# Designing an antibody Fv against KhpA

The target is the bacterial RNA-binding protein KhpA.

Target sequence: MKEFLKNIVSAITDNSDTVEIEEINENDFWVYIIKVPETEVGKIIGRGGKVINSIRCLARIKGARDGKKVIVKINDQIGNGFSLPTVTADSSEESSSK

Starting design, with heavy chain (HC) and light chain (LC) each numbered sequentially: VH: QVQLQQSGAELVRPGTSVKVSCKASGYTKSDQITEWIKQRPGQGLEWIGVIIAVLDMVNYNEKFRVKATLTADKSSSTAYMQLSSLTSDDSAVYFCARGGLEYWGQGTLVTVSA VL: DIVMTQAAPSVPVTPGESVSISCRSSKSVPPIEGYKELFWFLQRPGQSPQVLIYRVSNRASGVPDRFSGSGSGTAFTLRISRVEAEDVGVYYCMQSSEDPDTFGSGTRLEIK

Predicted starting complex, target first:
Amino acid sequence: MKEFLKNIVSAITDNSDTVEIEEINENDFWVYIIKVPETEVGKIIGRGGKVINSIRCLARIKGARDGKKVIVKINDQIGNGFSLPTVTADSSEESSSK
Amino acid sequence: QVQLQQSGAELVRPGTSVKVSCKASGYTKSDQITEWIKQRPGQGLEWIGVIIAVLDMVNYNEKFRVKATLTADKSSSTAYMQLSSLTSDDSAVYFCARGGLEYWGQGTLVTVSA
Amino acid sequence: DIVMTQAAPSVPVTPGESVSISCRSSKSVPPIEGYKELFWFLQRPGQSPQVLIYRVSNRASGVPDRFSGSGSGTAFTLRISRVEAEDVGVYYCMQSSEDPDTFGSGTRLEIK
């Protein structure tokens, strides 16, 4: 998962050396934090959130194959009042691009 | 520095199709995401859609879902927009943009004339 | 769709003076990932649009500090201090927080 996310984000950003993926396991959730400079954030979000939501969709599908609930965040800080959102996995709606 | 070169102006008849190209040169990984924008005099700017080539995904403004088809050739860093069933309302300048709207092509004038 | 309204189609200004350009949204612009994706663009005659401000108040690279953005909720403002001749053109706001992206109608800055 971590390598998968890093490969996608590195393809989108101008300086892939500044891309970090933090992985945190909290109970049944696997939280992945994409850490990029503020100048690259807009590229990861995309127009109307389309890029980040597409990344989340793929990550959710990949995690569901391993029985894992996956959460993807951008530049969020965990452990400073951290709380998990309620997540409902929908493994029946897969992207069939190509 | 990233430069976006669009194909030249088009003069076409109603009911036909046209394909506009947008090629990137220079170094940028953000060339995997191309957005398209329509500009008509007096109508301002309208967002058409985005192709996310690295994910093989396309998202359209619902207004343009039938009118426009976005494709990309990853090996040449070229994105394409095809406009179908052309009418006079499609006469406009069309821009491609990349890097989160930081880089814009020079625009392509499409004129639909009987 | 979120409608972006720029009530003034044209604003005349004397060089060296300051001007504000207003943009209003039909509803509160929702944050995406904690960010409000509201932009200001300048289009000079015969040119492509160029980004001036991203995320309400951040200047794009190479944009002079005489340009500043502000606002919240449904009301946003681009301020240009010490206007110069090269600032003439059409200024557009745009929201990118809710699909589809939508632009304001534009405000032409004119030197009088």

Every structure and binding effect here is a computer prediction, not a measurement.

## CDR-H2, CDR-L3 and CDR-H1

Round 1. HC V50, in CDR-H2, has no lasting contact with the target. Does V50→F affect binding?

Result: It seems to, as predicted binding improves. F50 lies against target K50, and HC M57 reaches target L58, although HC K29 and I33 lose contacts. The ring probably gives the lysine's long hydrocarbon stem a surface that valine is too short to offer. The change is kept.

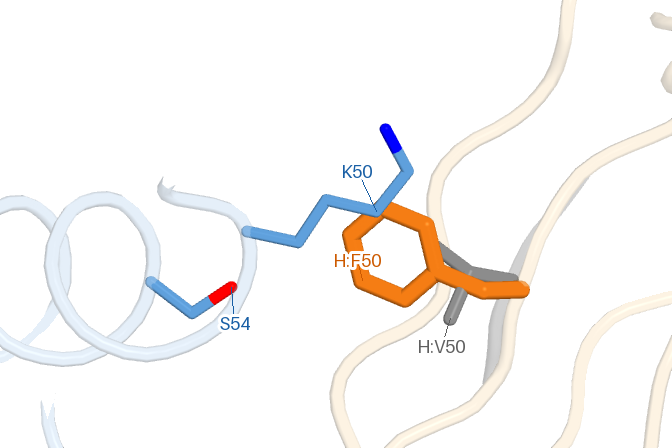
HC V50→F near target K50 and S54, with the old binder overlaid on the new pose; the old side chain is gray, the new one orange and target residues blue. Here and below, any dashes link polar atoms that lie close in one sampled model; the text follows the consensus of the predictions, so the two can differ.

Round 2. LC S96, in CDR-L3, hydrogen-bonds to target R47. Does S96→N make the binder stick better than the best design so far?

Result: No, predicted binding gets worse. N96 still touches R47, but the hydrogen bond is gone and the binder shifts. The longer amide may be unable to place a bonding atom where the small hydroxyl does. S96 stays.

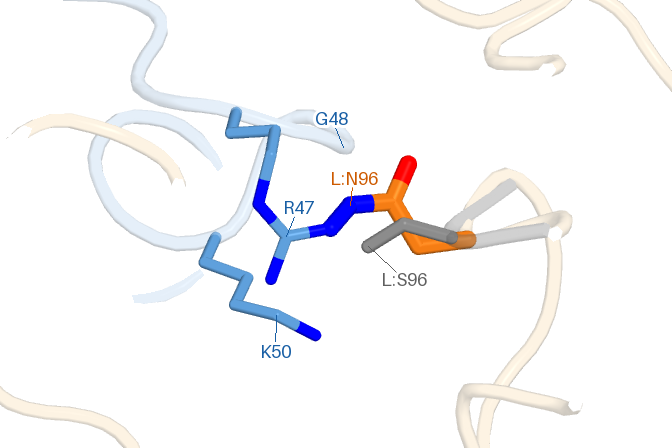
LC S96→N with target R47, G48 and K50.

Round 3. HC T28, in CDR-H1, only grazes target D14. Would you expect T28→P to loosen the hold?

Result: No, the predicted hold is about the same. P28 makes no lasting contact, the binder moves, and HC I33 meets target V51. Position 28 apparently contributes little, and T28 stays.

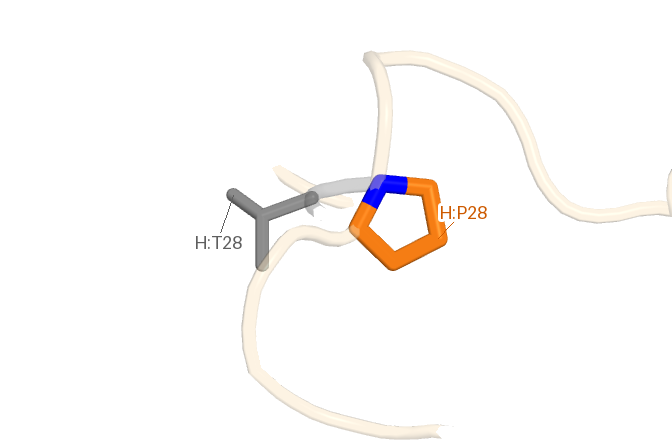
HC T28→P, with the old binder overlaid on the new pose and no target residue near enough to draw.

## Around target R47 and I12

Round 4. HC G100, in CDR-H3, barely reaches target R47. Does G100→E affect binding?

Result: It seems to, with stronger binding predicted. E100 rests against the target loop at G46 and R47, hydrogen-bonds to the R47 backbone and forms a salt bridge with its side chain. HC K29 and LC E37 also gain hydrogen bonds to the target backbone. An acid likely suits a loop that offers both positive charge and exposed backbone. E100 is carried forward.

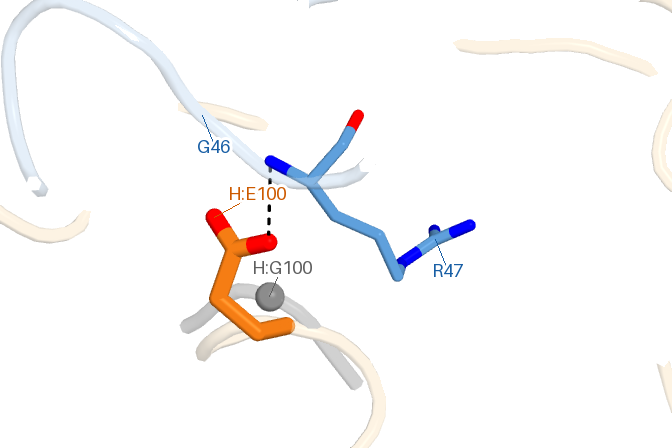
HC G100→E with target G46 and R47.

Round 5. HC E35, in CDR-H1, forms a salt bridge with target R47. Does E35→P make the binder stick better?

Result: No, the model has it binding less well. P35 hardly touches R47, the binder shifts, and HC K29 loses target S10, A11 and T13. Removing the charge is a likely cause, and proline may also strain the local backbone. E35 stays.

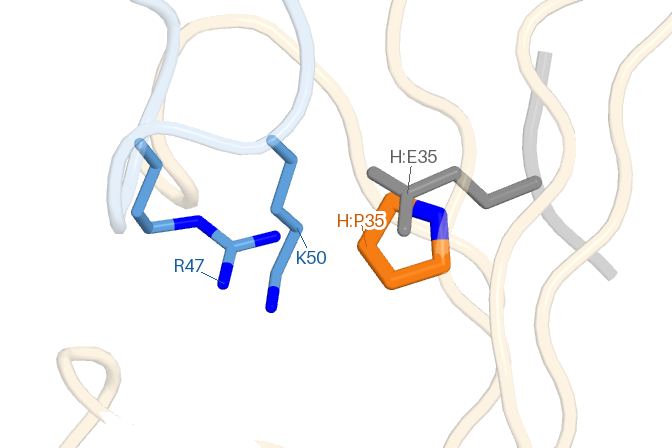
HC E35→P with target R47 and K50.

Round 6. HC Q32, in CDR-H1, sits against target I12. Would you expect Q32→Y to loosen the hold?

Result: No, the computed hold hardly changes. Y32 keeps I12, adds target V51 and hydrogen-bonds to the backbone of target K43, while HC S30 loses a hydrogen bond to target D14. Gains and loss may cancel. Q32 stays.

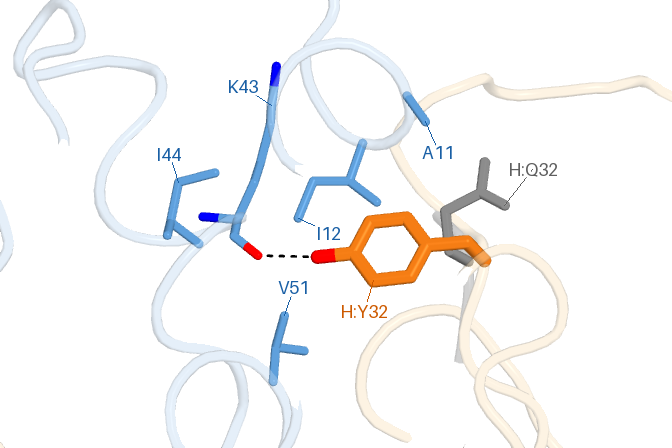
HC Q32→Y with target I12, K43 and V51.

Round 7. LC F39, in CDR-L1, lies against target R47. Does F39→M affect binding?

Result: It seems to, and predicted binding improves. M39 itself only brushes R47, but the binder resettles, bringing LC M94 onto R47 and the framework residue HC W47 onto target K50. HC E100 loses its salt bridge. These contacts do not clearly explain the gain, though a flexible side chain may let its neighbors fit better. M39 joins the best design so far.

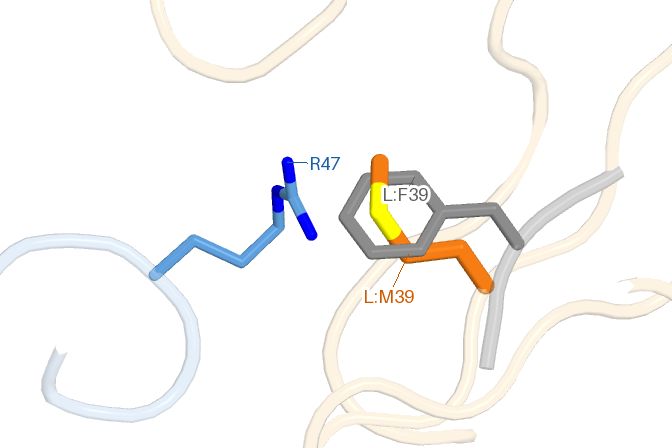
LC F39→M with target R47.

## The target's helical face

Round 8. HC I52, in CDR-H2, touches target V51. Does I52→W make the binder stick better?

Result: No, it is predicted to bind worse. W52 spreads across target I8, I12, V51, S54 and I55, and HC E100 regains its salt bridge, but the binder shifts and HC I33 leaves target K50. The extra contacts would suggest a gain, so perhaps the bulky ring fits only by displacing the rest of the interface. I52 stays.

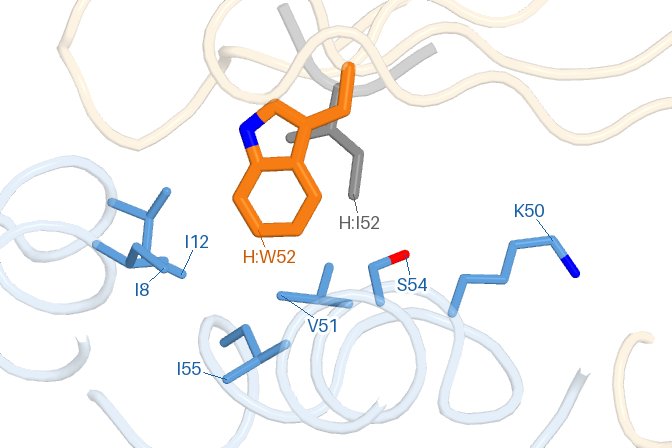
HC I52→W with target I8, I12, V51, S54 and I55.

Round 9. HC L55, also in CDR-H2, touches target I8 and L58. Would you expect L55→W to loosen the hold?

Result: No, the predicted hold tightens. W55 covers target I8, I12, V51, S54, I55 and L58 and hydrogen-bonds to the I8 backbone. As the binder adjusts, HC K29 gains target I12 and D14. Tryptophan's broad ring and polar NH seem well matched to this largely hydrophobic surface. Round 8 reaches much the same patch, so the position that presents the ring evidently matters. W55 is kept.

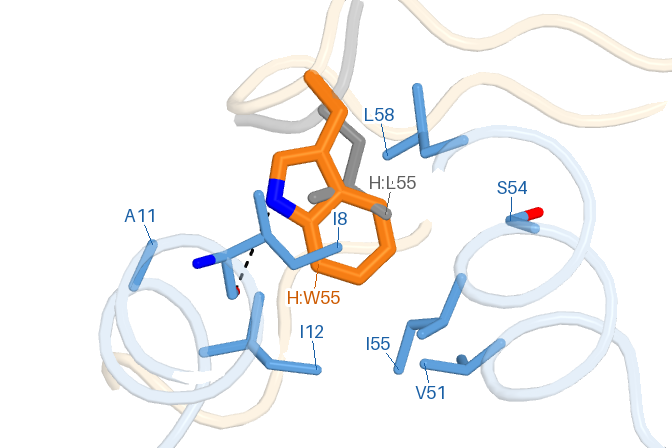
HC L55→W with target I8, I12, V51, S54, I55 and L58.

Round 10. HC I33, in CDR-H1, rests on target K50. Does I33→L affect binding?

Result: It doesn't appear to, as predicted binding stays level. L33 rests on K50 too, and a few losses elsewhere, including the salt bridge from LC E33 to target R56, have little net effect. Either hydrophobic isomer seems to serve, and I33 stays.

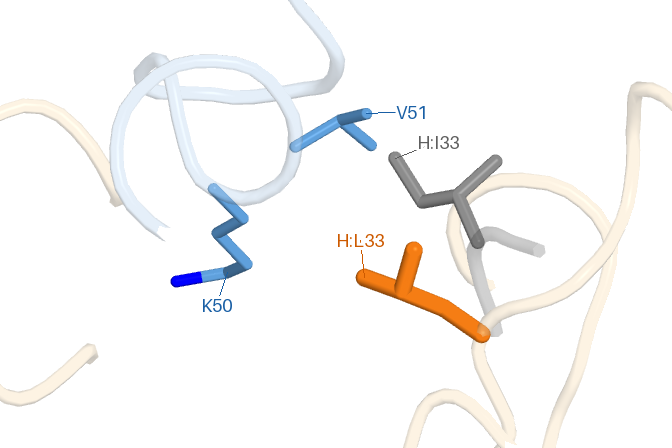
HC I33→L with target K50 and V51.

## The basic patch and the D14 loop

Round 11. LC D101, in CDR-L3, forms salt bridges with target R47 and K50. Does D101→E make the binder stick better?

Result: No, modelled binding gets worse. E101 keeps both bridges, but the binder shifts and HC W47 comes away from K50. With the charge unchanged, length is the likely problem, since an extra methylene may force the surroundings to move. D101 stays.

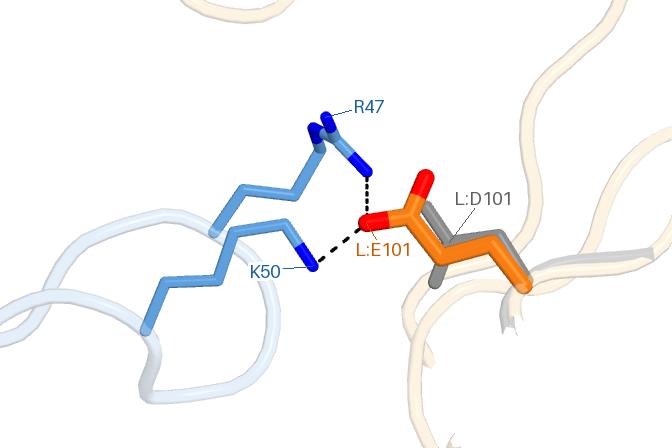
LC D101→E with target R47 and K50, the old binder overlaid on the new pose.

Round 12. HC E100 lies against target G46 and R47 and hydrogen-bonds to the R47 backbone. Would you expect E100→Y to loosen the hold?

Result: Yes, the predicted hold is far looser. Y100 touches the same residues without the hydrogen bond, and HC K29 loses target I12, T13 and D14. A bulky neutral ring probably cannot replace the carboxylate, and it seems to unsettle CDR-H1 as well. E100 stays.

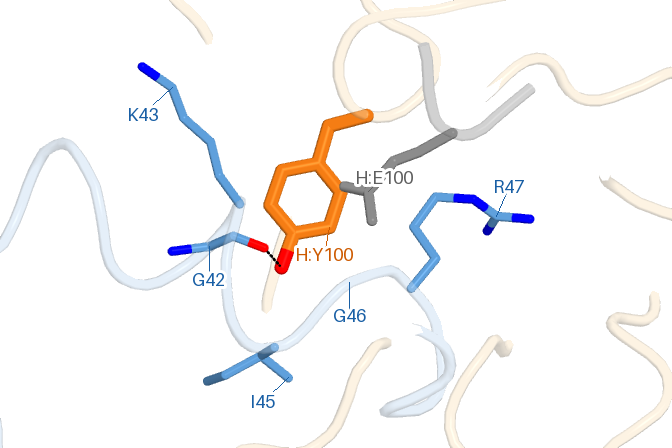
HC E100→Y with target G42, K43, I45, G46 and R47.

Round 13. LC D99, in CDR-L3, has no stable target contact in the best design so far. Does D99→E affect binding?

Result: It doesn't appear to, with little difference predicted. E99 reaches target K50 and forms a salt bridge, while HC E100 loses target G46. Since LC D101 already pairs with K50, another acid may add little. D99 stays.

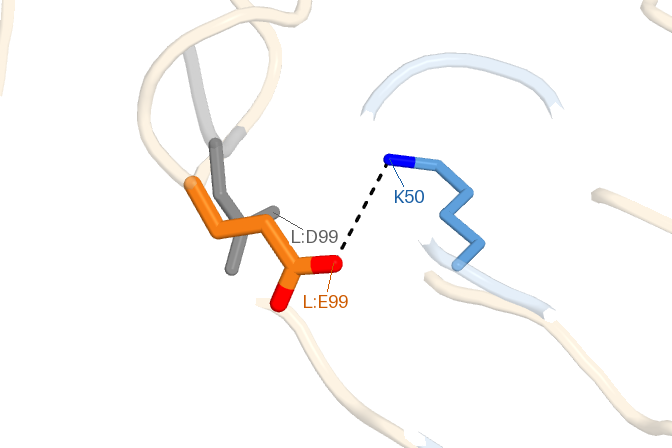
LC D99→E with target K50.

Round 14. HC K29, in CDR-H1, lies along target A11, I12 and T13, hydrogen-bonds to the S10 backbone, and bonds to D14 through its own backbone. Does K29→L make the binder stick better?

Result: No, weaker binding is predicted. L29 keeps no lasting contact, and neighboring HC S30 loses target D14 and K43. New contacts from HC E35, V54 and G99 do not make up for this. Lysine's reach and polar tip probably anchor the loop at the end of the target helix. K29 stays.

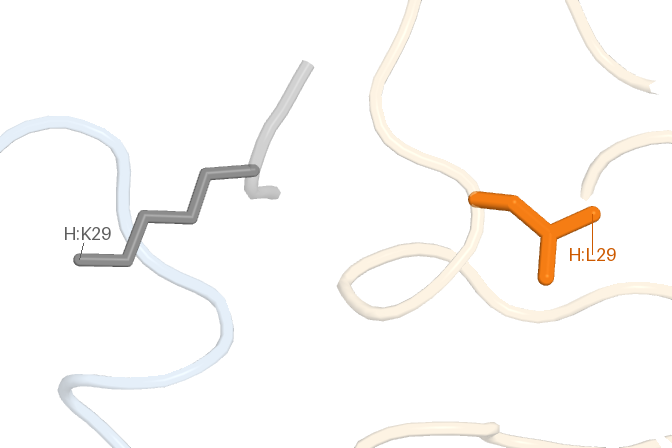
HC K29→L, with the old binder overlaid on the new pose and no target residue close enough to show.

Round 15. HC E100 still contacts target G46 and R47, with its hydrogen bond to the R47 backbone. Would you expect E100→L to loosen the hold?

Result: Yes, it loosens in the model, though less than with tyrosine. L100 touches both residues but cannot make the hydrogen bond, and nothing else changes notably. Taken with glycine and tyrosine, this suggests that the site rewards the carboxylate and that filling the space is not enough. E100 stays.

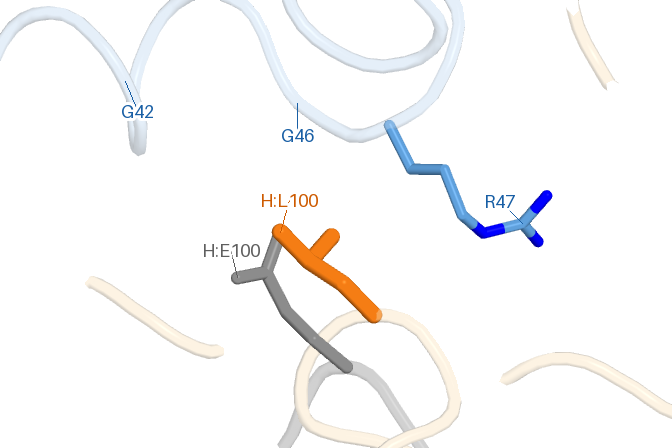
HC E100→L with target G42, G46 and R47.

## Heavy-chain partners of R47, K50 and the helices

Round 16. HC E35 is paired with target R47 by a salt bridge. Does E35→W affect binding?

Result: It seems to, as predicted binding weakens. W35 lies against R47 and K50, and salt bridges form elsewhere, from HC D31 to target K43 and from HC E100 and LC E37 to R47. However, E100 loses its backbone hydrogen bond and HC W47 loses K50. Both proline and tryptophan fall short here, which points to a need for the acid. E35 stays.

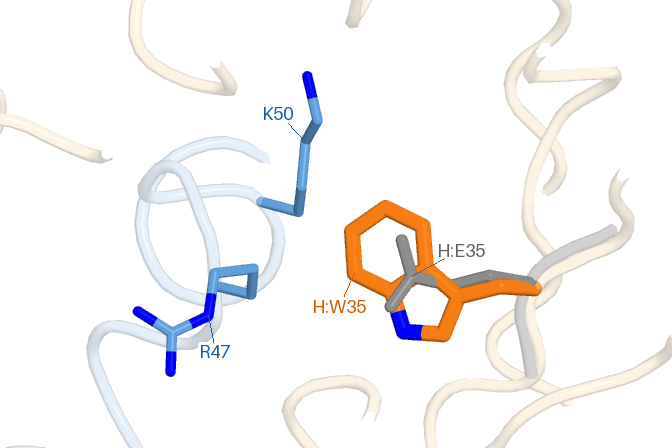
HC E35→W with target R47 and K50.

Round 17. HC W55 spans the helical patch from target I8 and I12 to L58 and hydrogen-bonds to the I8 backbone. Does W55→V make the binder stick better?

Result: No, predicted binding is far worse. V55 touches only I8, the binder shifts, and HC K29 loses target A11, I12 and T13. The HC E100 salt bridge returns without rescuing it. Valine and leucine both appear too small to cover this patch. W55 stays.

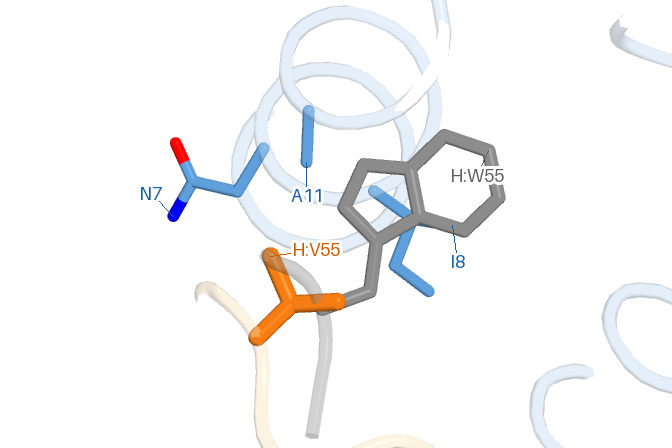
HC W55→V with target N7, I8 and A11, the old binder overlaid on the new pose.

Round 18. HC F50 lies against target K50. Would you expect F50→D to loosen the hold?

Result: Yes, a looser hold is predicted. D50 forms a salt bridge with K50, but HC I33 and W47 both leave that lysine, with I33 moving to target V51. From this position, covering the lysine's stem seems worth more than pairing with its charge. F50 stays.

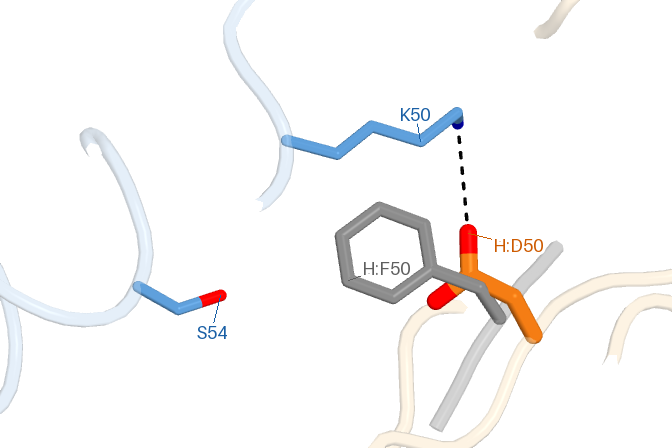
HC F50→D with target K50 and S54.

## What KhpA wants from a binder

The best design overall carries HC V50→F, G100→E and L55→W, together with LC F39→M. It is predicted to bind far better than the starting design, and its interface is modelled with confidence.

Final design: VH: QVQLQQSGAELVRPGTSVKVSCKASGYTKSDQITEWIKQRPGQGLEWIGFIIAVWDMVNYNEKFRVKATLTADKSSSTAYMQLSSLTSDDSAVYFCARGELEYWGQGTLVTVSA VL: DIVMTQAAPSVPVTPGESVSISCRSSKSVPPIEGYKELMWFLQRPGQSPQVLIYRVSNRASGVPDRFSGSGSGTAFTLRISRVEAEDVGVYYCMQSSEDPDTFGSGTRLEIK

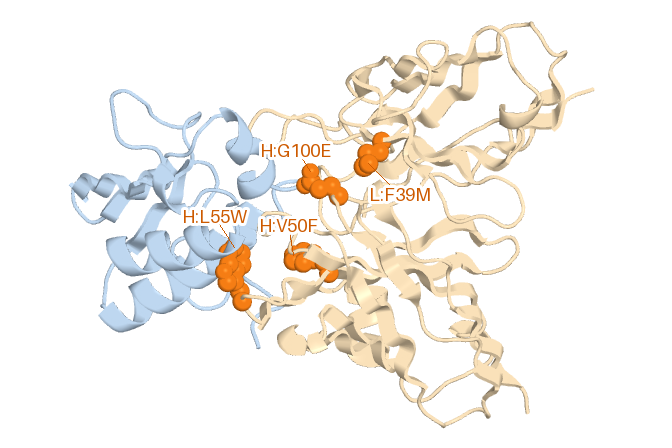
The whole final complex, with the target pale blue, the binder pale orange and side chains that differ from the start shown as orange spheres.

Around target R47 and K50, the predictions favor precisely placed polar groups: glutamate at HC 35 and 100, the shorter aspartate at LC 101, and serine at LC 96. They also favor nonpolar company for these long basic side chains, with phenylalanine at HC 50 against K50 and flexible methionine at LC 39 beside R47.

On the helical patch of target I8, I12, V51, I55 and L58, the predictions favor tryptophan at HC 55, with the smaller isoleucine left at HC 52. Lysine at HC 29 is preferred along target S10 to D14. HC 28, 32 and 33 and LC 99 tolerate the changes tried.

The predictions argue against removing the acids near R47, lengthening LC 96 or 101, shrinking HC 55, enlarging HC 52, putting leucine at HC 29 or trading the HC 50 ring for a charge. They also warn against trusting a new salt bridge or a wider contact on its own, since either can come at the expense of the surrounding fit.